Designing a minibinder for a putative enoyl-CoA hydratase

The starting design is a 93-residue minibinder that lays two helices against its target, putative enoyl-CoA hydratase 1 from Alphaproteobacteria. All structures and outcomes here come from computational prediction, and none has been tested experimentally.

Target: MRIDAKDLPTLVGKDLGTTNWVSIDQELINRFADVTNDHQWIHVDVDRAKREYGGTTIAHGFLTLSLMSAMSYELLQIDGIKNGINYGFDKLRFTGAVPPDSRVRMKAKMLSVEAKDNSYRFKRECFVELEGHEKPVIVAEWITMVYV

Starting design: GEIEAQIADLEEFVREGYQDLVDLYEDKKKQLKKIAAAAEELFAKYGENDPEAREKVKEAYGKLETVTFLSLLMILEQIAAAEAEIARLRAQL

Computed backbone of the complex, before any changes:
Amino acid sequence: MRIDAKDLPTLVGKDLGTTNWVSIDQELINRFADVTNDHQWIHVDVDRAKREYGGTTIAHGFLTLSLMSAMSYELLQIDGIKNGINYGFDKLRFTGAVPPDSRVRMKAKMLSVEAKDNSYRFKRECFVELEGHEKPVIVAEWITMVYV
Amino acid sequence: GEIEAQIADLEEFVREGYQDLVDLYEDKKKQLKKIAAAAEELFAKYGENDPEAREKVKEAYGKLETVTFLSLLMILEQIAAAEAEIARLRAQL
């Protein structure tokens, strides 16, 4: 949805929708490992994961979290702003593992909007879903500031 | 005061964690039923000794094992960490 910043308070309590699916494969996980220098075996060693517990590798929790940034543009675009700040989170929990060759998506709801002279601080309740599973893999309350 | 409020927040986190375990178990049950049904269909069509059919079933179980086992460990570690912090804070009261 597209909205002017001044109308952000009208969204409190409203469902912002659900994004399209994003694919996560082992190559994406390996590239994230290289970028972050986090090559823990559970993320990159396919043979060891199969040997140790009969399963696959998993994506870094931070990889799945990082995908929320781009996915959020599908749900909310705000006009009338000079800039915005990814402020932080009041709540962030990693609640499930994401194997390679999976798809994830985000759904969000507007929890609150605080208006000040030249800014709006808003908080979204966000869930990252793993395709085929009802249980989310990330539960978050994500705070963004926008300046007008 | 502040210590007691922190304990209350952590106690809620622990309750949410135990609910997450329940939800994980229910999800695992649903996924196992789906895999079993798909396996029955593949084996009826191609035979239970067909190598490609068997590999697809093994792959589905392996992926489910990753999701459920590692998610379980993540949740249990979160609960254990919260309970340890509760104990630490209570010692300060």

Helix 1 makes mostly polar contacts, with target strand residues K91 and R93 and the loop from G132 to K135. Helix 2 rests against target I42, Y53, I58 and the stretch from R93 to D101. Each new design is made from the best so far, called the reference, and compared with it.

1. What happens with L to S at position 70, in helix 2? Result: the design underperforms in silico. Binder L70 packs against target I42, Y53 and I58, and with serine the model finds no reliable placement. A small polar side chain probably leaves this hydrophobic patch uncovered.

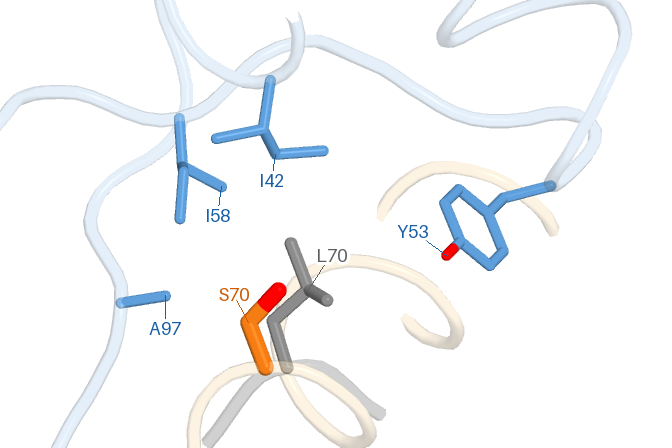
L to S at position 70 near target I42, Y53 and I58, with the old side chain gray, the new one orange and target residues blue. Here and below, any dashes link polar atoms that lie close in one sampled model; the description keeps to bonds found in a majority of the models.

2. How does D to S at position 27, in helix 1, fare? Result: a large predicted loss. Binder D27 lies against target H133 and hydrogen-bonds to it, whereas the serine design has no dependable pose. Serine may lack the reach or charge to hold the histidine.

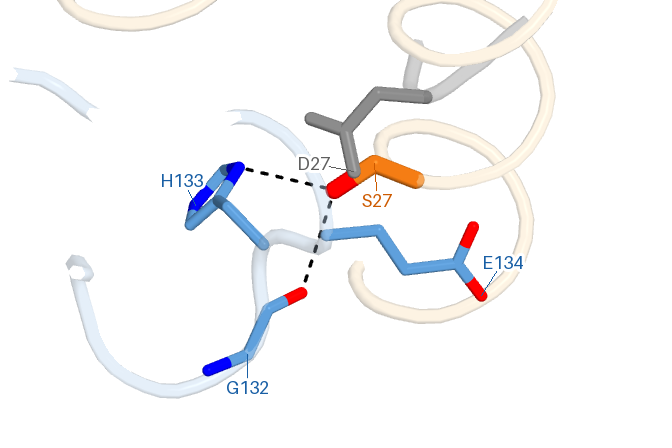
D to S at position 27, with target G132, H133 and E134.

3. What about E to F at position 65, in helix 2? Result: the design is superior by the score and becomes the reference. Binder E65 only grazes target Y53, while phenylalanine packs against it. An aromatic ring plausibly suits the tyrosine better than a carboxylate does.

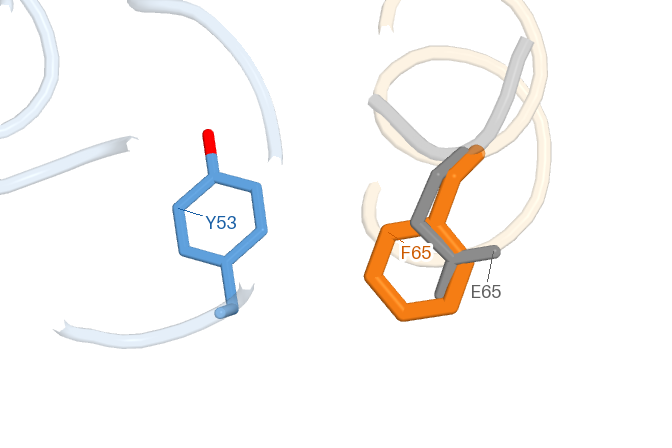
E to F at position 65, with target Y53.

4. What comes of pairing K to L at position 63 with V to G at position 67? Result: the design is far less likely to bind, by the model. In the reference, binder K63 rests on target P99 and hydrogen-bonds to the backbone of D101, while binder V67 sits against target P99, L130 and H133. The new design cannot be placed with confidence. Leucine has no side-chain hydrogen-bond donor, and glycine removes packing and can loosen a helix, so either could be responsible.

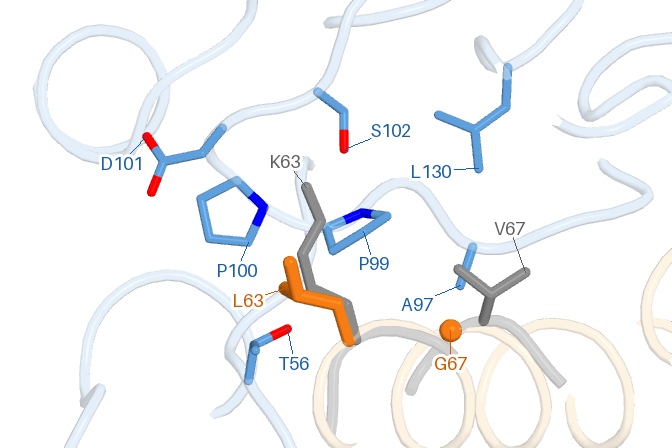
K to L at position 63 and V to G at position 67, laid onto the earlier pose, with target P99, D101 and L130.

5. Does L to A at position 72, in helix 2, matter? Result: a predicted loss. Neither side chain keeps a steady hold on the target, and binder T66 even gains packing against target Y53. The contacts do not explain the loss, though leucine may support the binder's own fold.

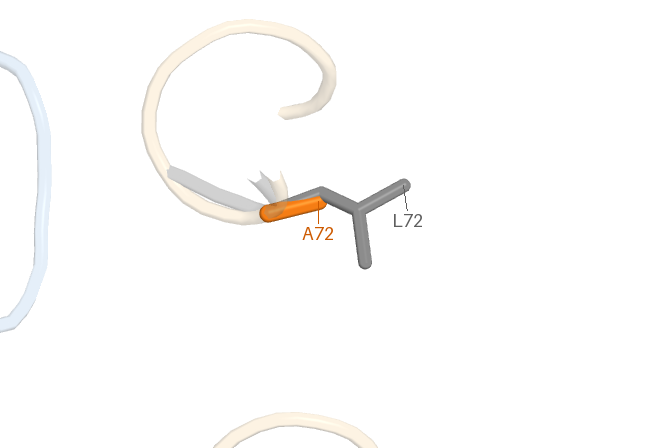
L to A at position 72, with no target residue close enough to draw.

6. What does K to R at position 58, in helix 2, do? Result: the design is inferior by the score. The positive charge is preserved and neither residue engages the target consistently, so the interface offers no explanation.

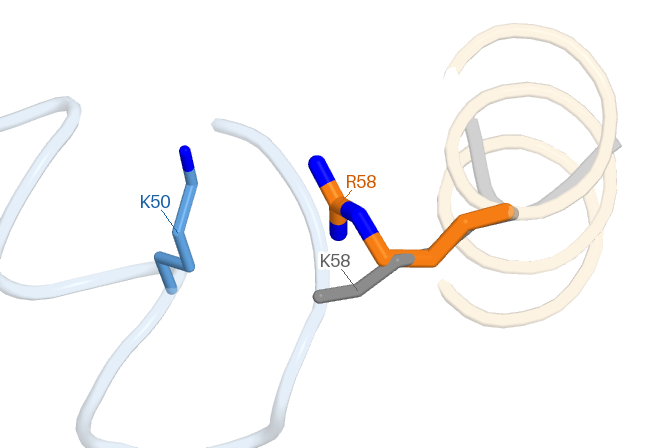
K to R at position 58, with target K50.

7. How about K to H at position 63 together with F to G at position 65? Result: the design underperforms heavily in silico. Binder K63 contacts target P99 and D101, and binder F65 covers target Y53, but the new design has no convincing pose. Histidine may fall short of the backbone that lysine reaches, and glycine has no ring to offer the tyrosine. Their effects cannot be separated.

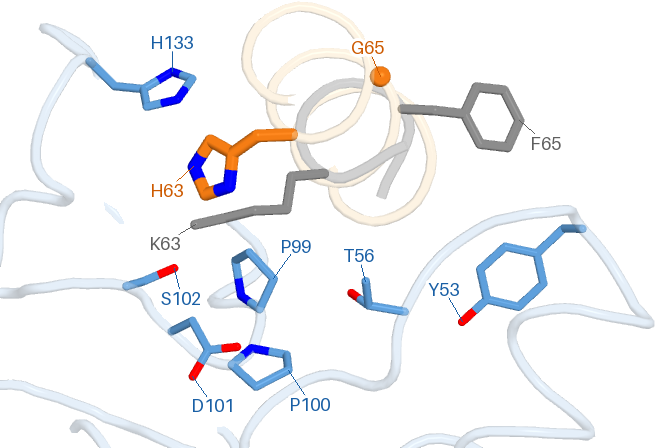
K to H at position 63 and F to G at position 65, with target Y53, P99 and D101.

8. What follows from F to E at position 65 plus E to Q at position 77? Result: the design is less likely to bind, by the model. Glutamate 65 merely brushes target Y53 and G54, and binder K63 loses its packing on target P99. Position 77 has no lasting target contact in either form. Losing the ring is the likely cause, given design 3, although the glutamine is not tested alone.

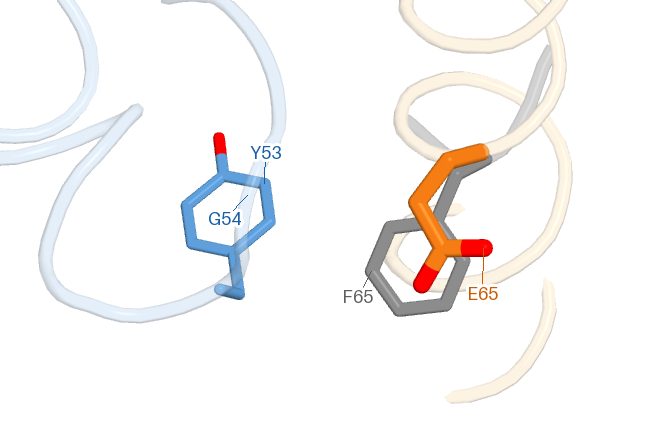
F to E at position 65, with target Y53 and G54.

9. Does I to L at position 75, in helix 2, make a difference? Result: the design underperforms in silico. Binder I75 lightly touches target T95 and K135, while leucine packs against T95. The firmer contact brings no benefit, perhaps because isoleucine's branching fits this space better.

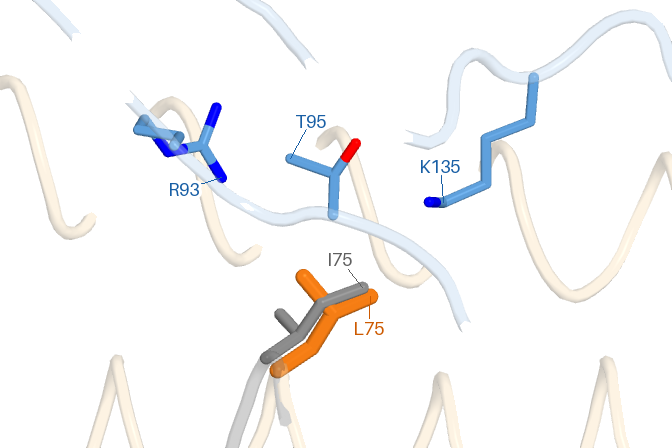
I to L at position 75, with target R93, T95 and K135.

10. What is the effect of Q to R at position 78, in helix 2? Result: the design is far inferior by the score. Binder Q78 hydrogen-bonds to target R93 and the backbone of F94, and with arginine the pose becomes uncertain. An amide can both donate and accept hydrogen bonds, whereas arginine only donates and would probably repel target R93.

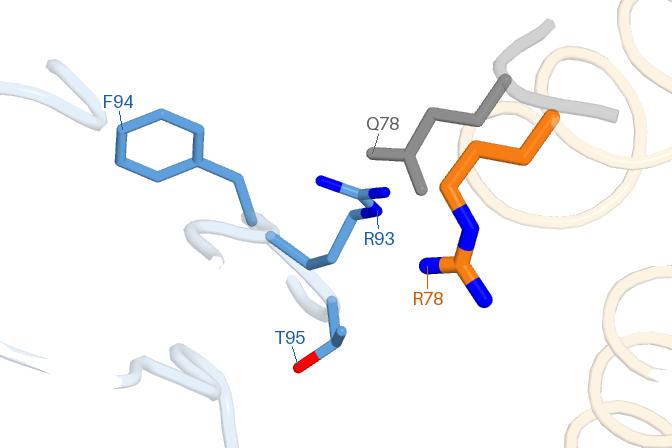
Q to R at position 78, with target R93, F94 and T95.

11. And K to R at position 34, in helix 1? Result: the design is about level in silico, and the reference stands. Both side chains hydrogen-bond to the backbone of target G132, so either long, positive donor seems to serve.

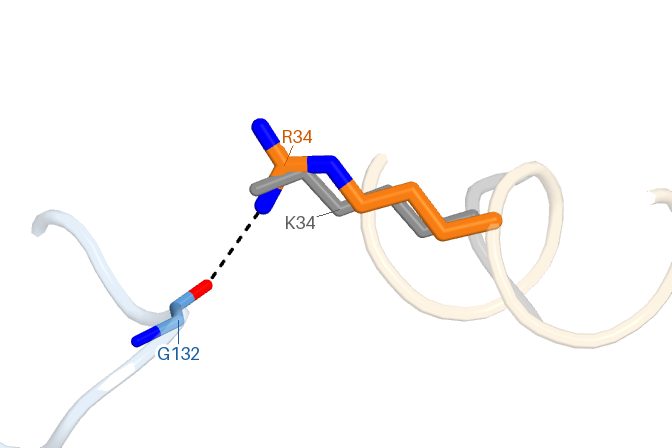
K to R at position 34, with target G132.

12. How does D to E at position 27 compare? Result: a predicted loss. Glutamate keeps aspartate's contacts with target H133 and its hydrogen bond to the backbone of E134, and binder D20 gains a salt bridge to target K135. However, the longer side chain brings its negative charge close to that of target E134, and repulsion may outweigh the rest.

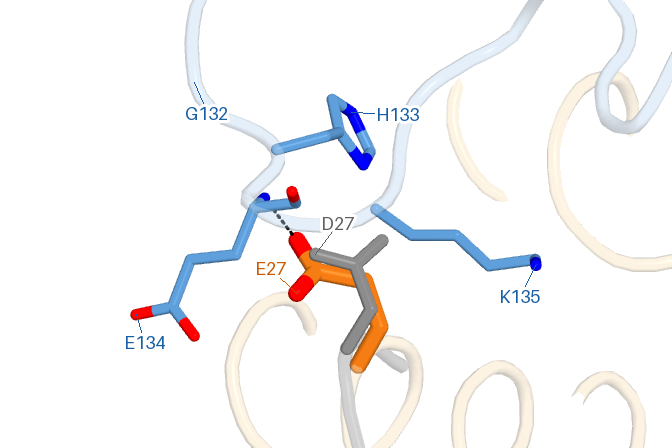
D to E at position 27, with target H133, E134 and K135.

13. What do F to V at position 13 and L to F at position 70 do together? Result: the design outperforms the reference in silico and replaces it. In helix 1, valine gives up the packing of binder F13 on target R93. Binder F70 meets target I42, Y53 and I58 as leucine does, while binder T66 loses one of its hydrogen bonds to target T56. The larger ring may fill the hydrophobic patch more fully, but neither substitution can be credited alone.

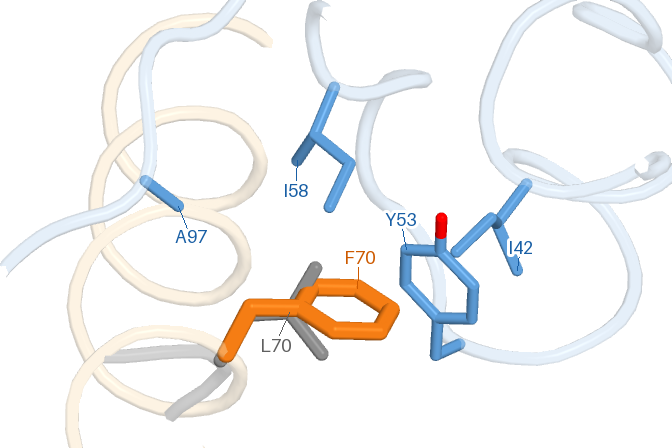
L to F at position 70, with target I42, Y53 and I58.

14. How does K to R at position 58 fare on this reference? Result: a large predicted loss. Again neither residue holds a steady target contact, and binder T66 regains its hydrogen bond to target T56. The direction agrees with design 6, and the cause remains unexplained.

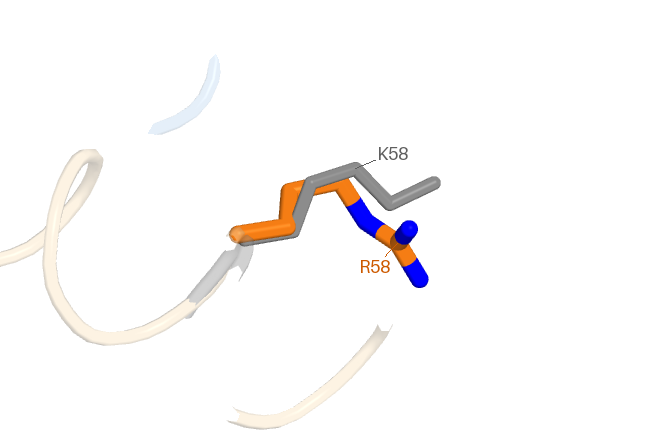
K to R at position 58, with no target residue near enough to show.

15. What if K to R at position 34 accompanies K to R at position 58? Result: the design is much less likely to bind, by the model. Binder R34 keeps the hydrogen bond to the backbone of target G132, binder R58 has no stable target partner, and binder T66 recovers its bond to target T56. Designs 11 and 14 point to position 58 as the source of the loss.

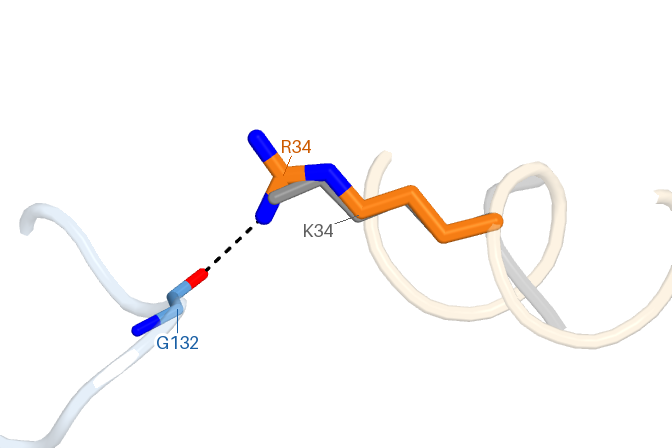
K to R at position 34, with target G132.

16. Where does I to Y at position 75 lead? Result: the design underperforms by a wide margin in silico. Where isoleucine only skims target T95 and K135, tyrosine hydrogen-bonds to the backbone of T95 and packs on K135. Binder K63, T66 and M74 also gain contacts. Yet binder E16 loses its salt bridge to target K91, and binder L24 and M74 lose their packing on target K135 and A97, respectively. As with leucine, closer contact does not help, and the bulky ring may displace its neighbors.

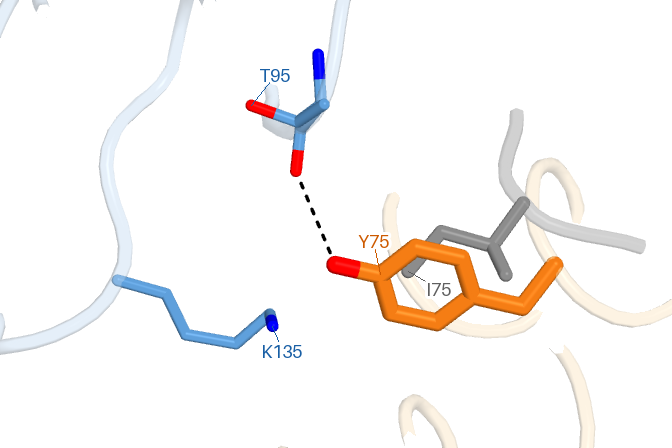
I to Y at position 75, with target T95 and K135.

17. What results from K to V at position 63 with T to M at position 66? Result: the design is inferior by the score. Valine still rests on target P99 but loses the hydrogen bond to the backbone of D101. Methionine packs against target Y53, G55 and T56, giving up threonine's bond to the T56 backbone. Binder D27 and F69 gain packing on target K135 and Y53, respectively. Added packing apparently fails to replace the hydrogen bonds, though each substitution's share is unknown.

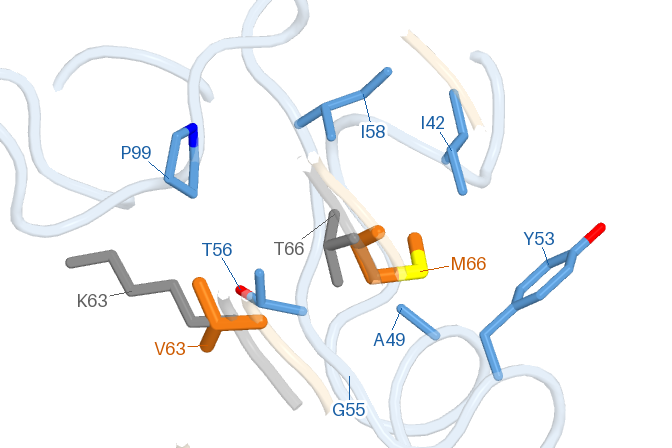
K to V at position 63 and T to M at position 66, with target Y53, G55, T56 and P99.

18. What does K to Y at position 28, in helix 1, bring? Result: a predicted gain, and the design becomes the reference. Neither residue has a persistent target contact, so the interface does not account for it. An effect within the binder is possible.

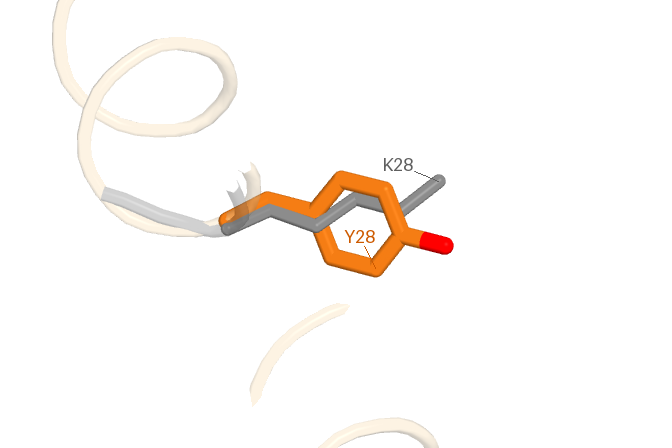
K to Y at position 28, with no target residue close enough to draw.

Design 18 is the best overall and far outperforms the starting design in silico, with a confidently predicted interface. It carries F to V at position 13, K to Y at position 28, E to F at position 65 and L to F at position 70.

Final design: GEIEAQIADLEEVVREGYQDLVDLYEDYKKQLKKIAAAAEELFAKYGENDPEAREKVKEAYGKLFTVTFFSLLMILEQIAAAEAEIARLRAQL

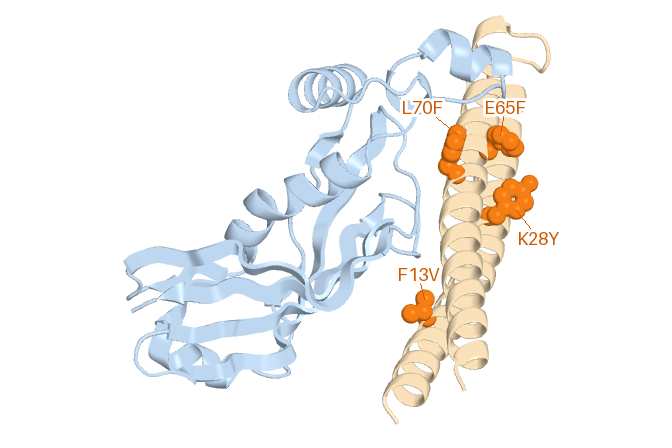
The final complex, with the target pale blue, the binder pale orange and side chains that differ from the start as orange spheres.

What, then, does this target want from a binder? The predictions favor a large hydrophobic side chain at binder position 70, against target I42, Y53 and I58, and an aromatic ring at 65, beside target Y53. They favor a short acid at 27 for target H133 and a neutral amide at 78 for target R93 and F94. Lysine or arginine serves at 34. Binder K63, T66 and V67 appear worth keeping, the first two for hydrogen bonds to the target backbone and the third for packing, although they are changed only in paired substitutions. The salt bridges from binder E16, D20 and K30 to target K91, R93 and E134 are present at both start and finish but are not tested directly.

The predictions disfavor serine at binder positions 27 and 70, a longer acid near target E134, a positive charge at 78 facing target R93, and leucine or tyrosine in place of binder I75. They also favor binder Y28, K58 and L72, none of which steadily touches the target, so contacts alone are an incomplete guide to predicted binding.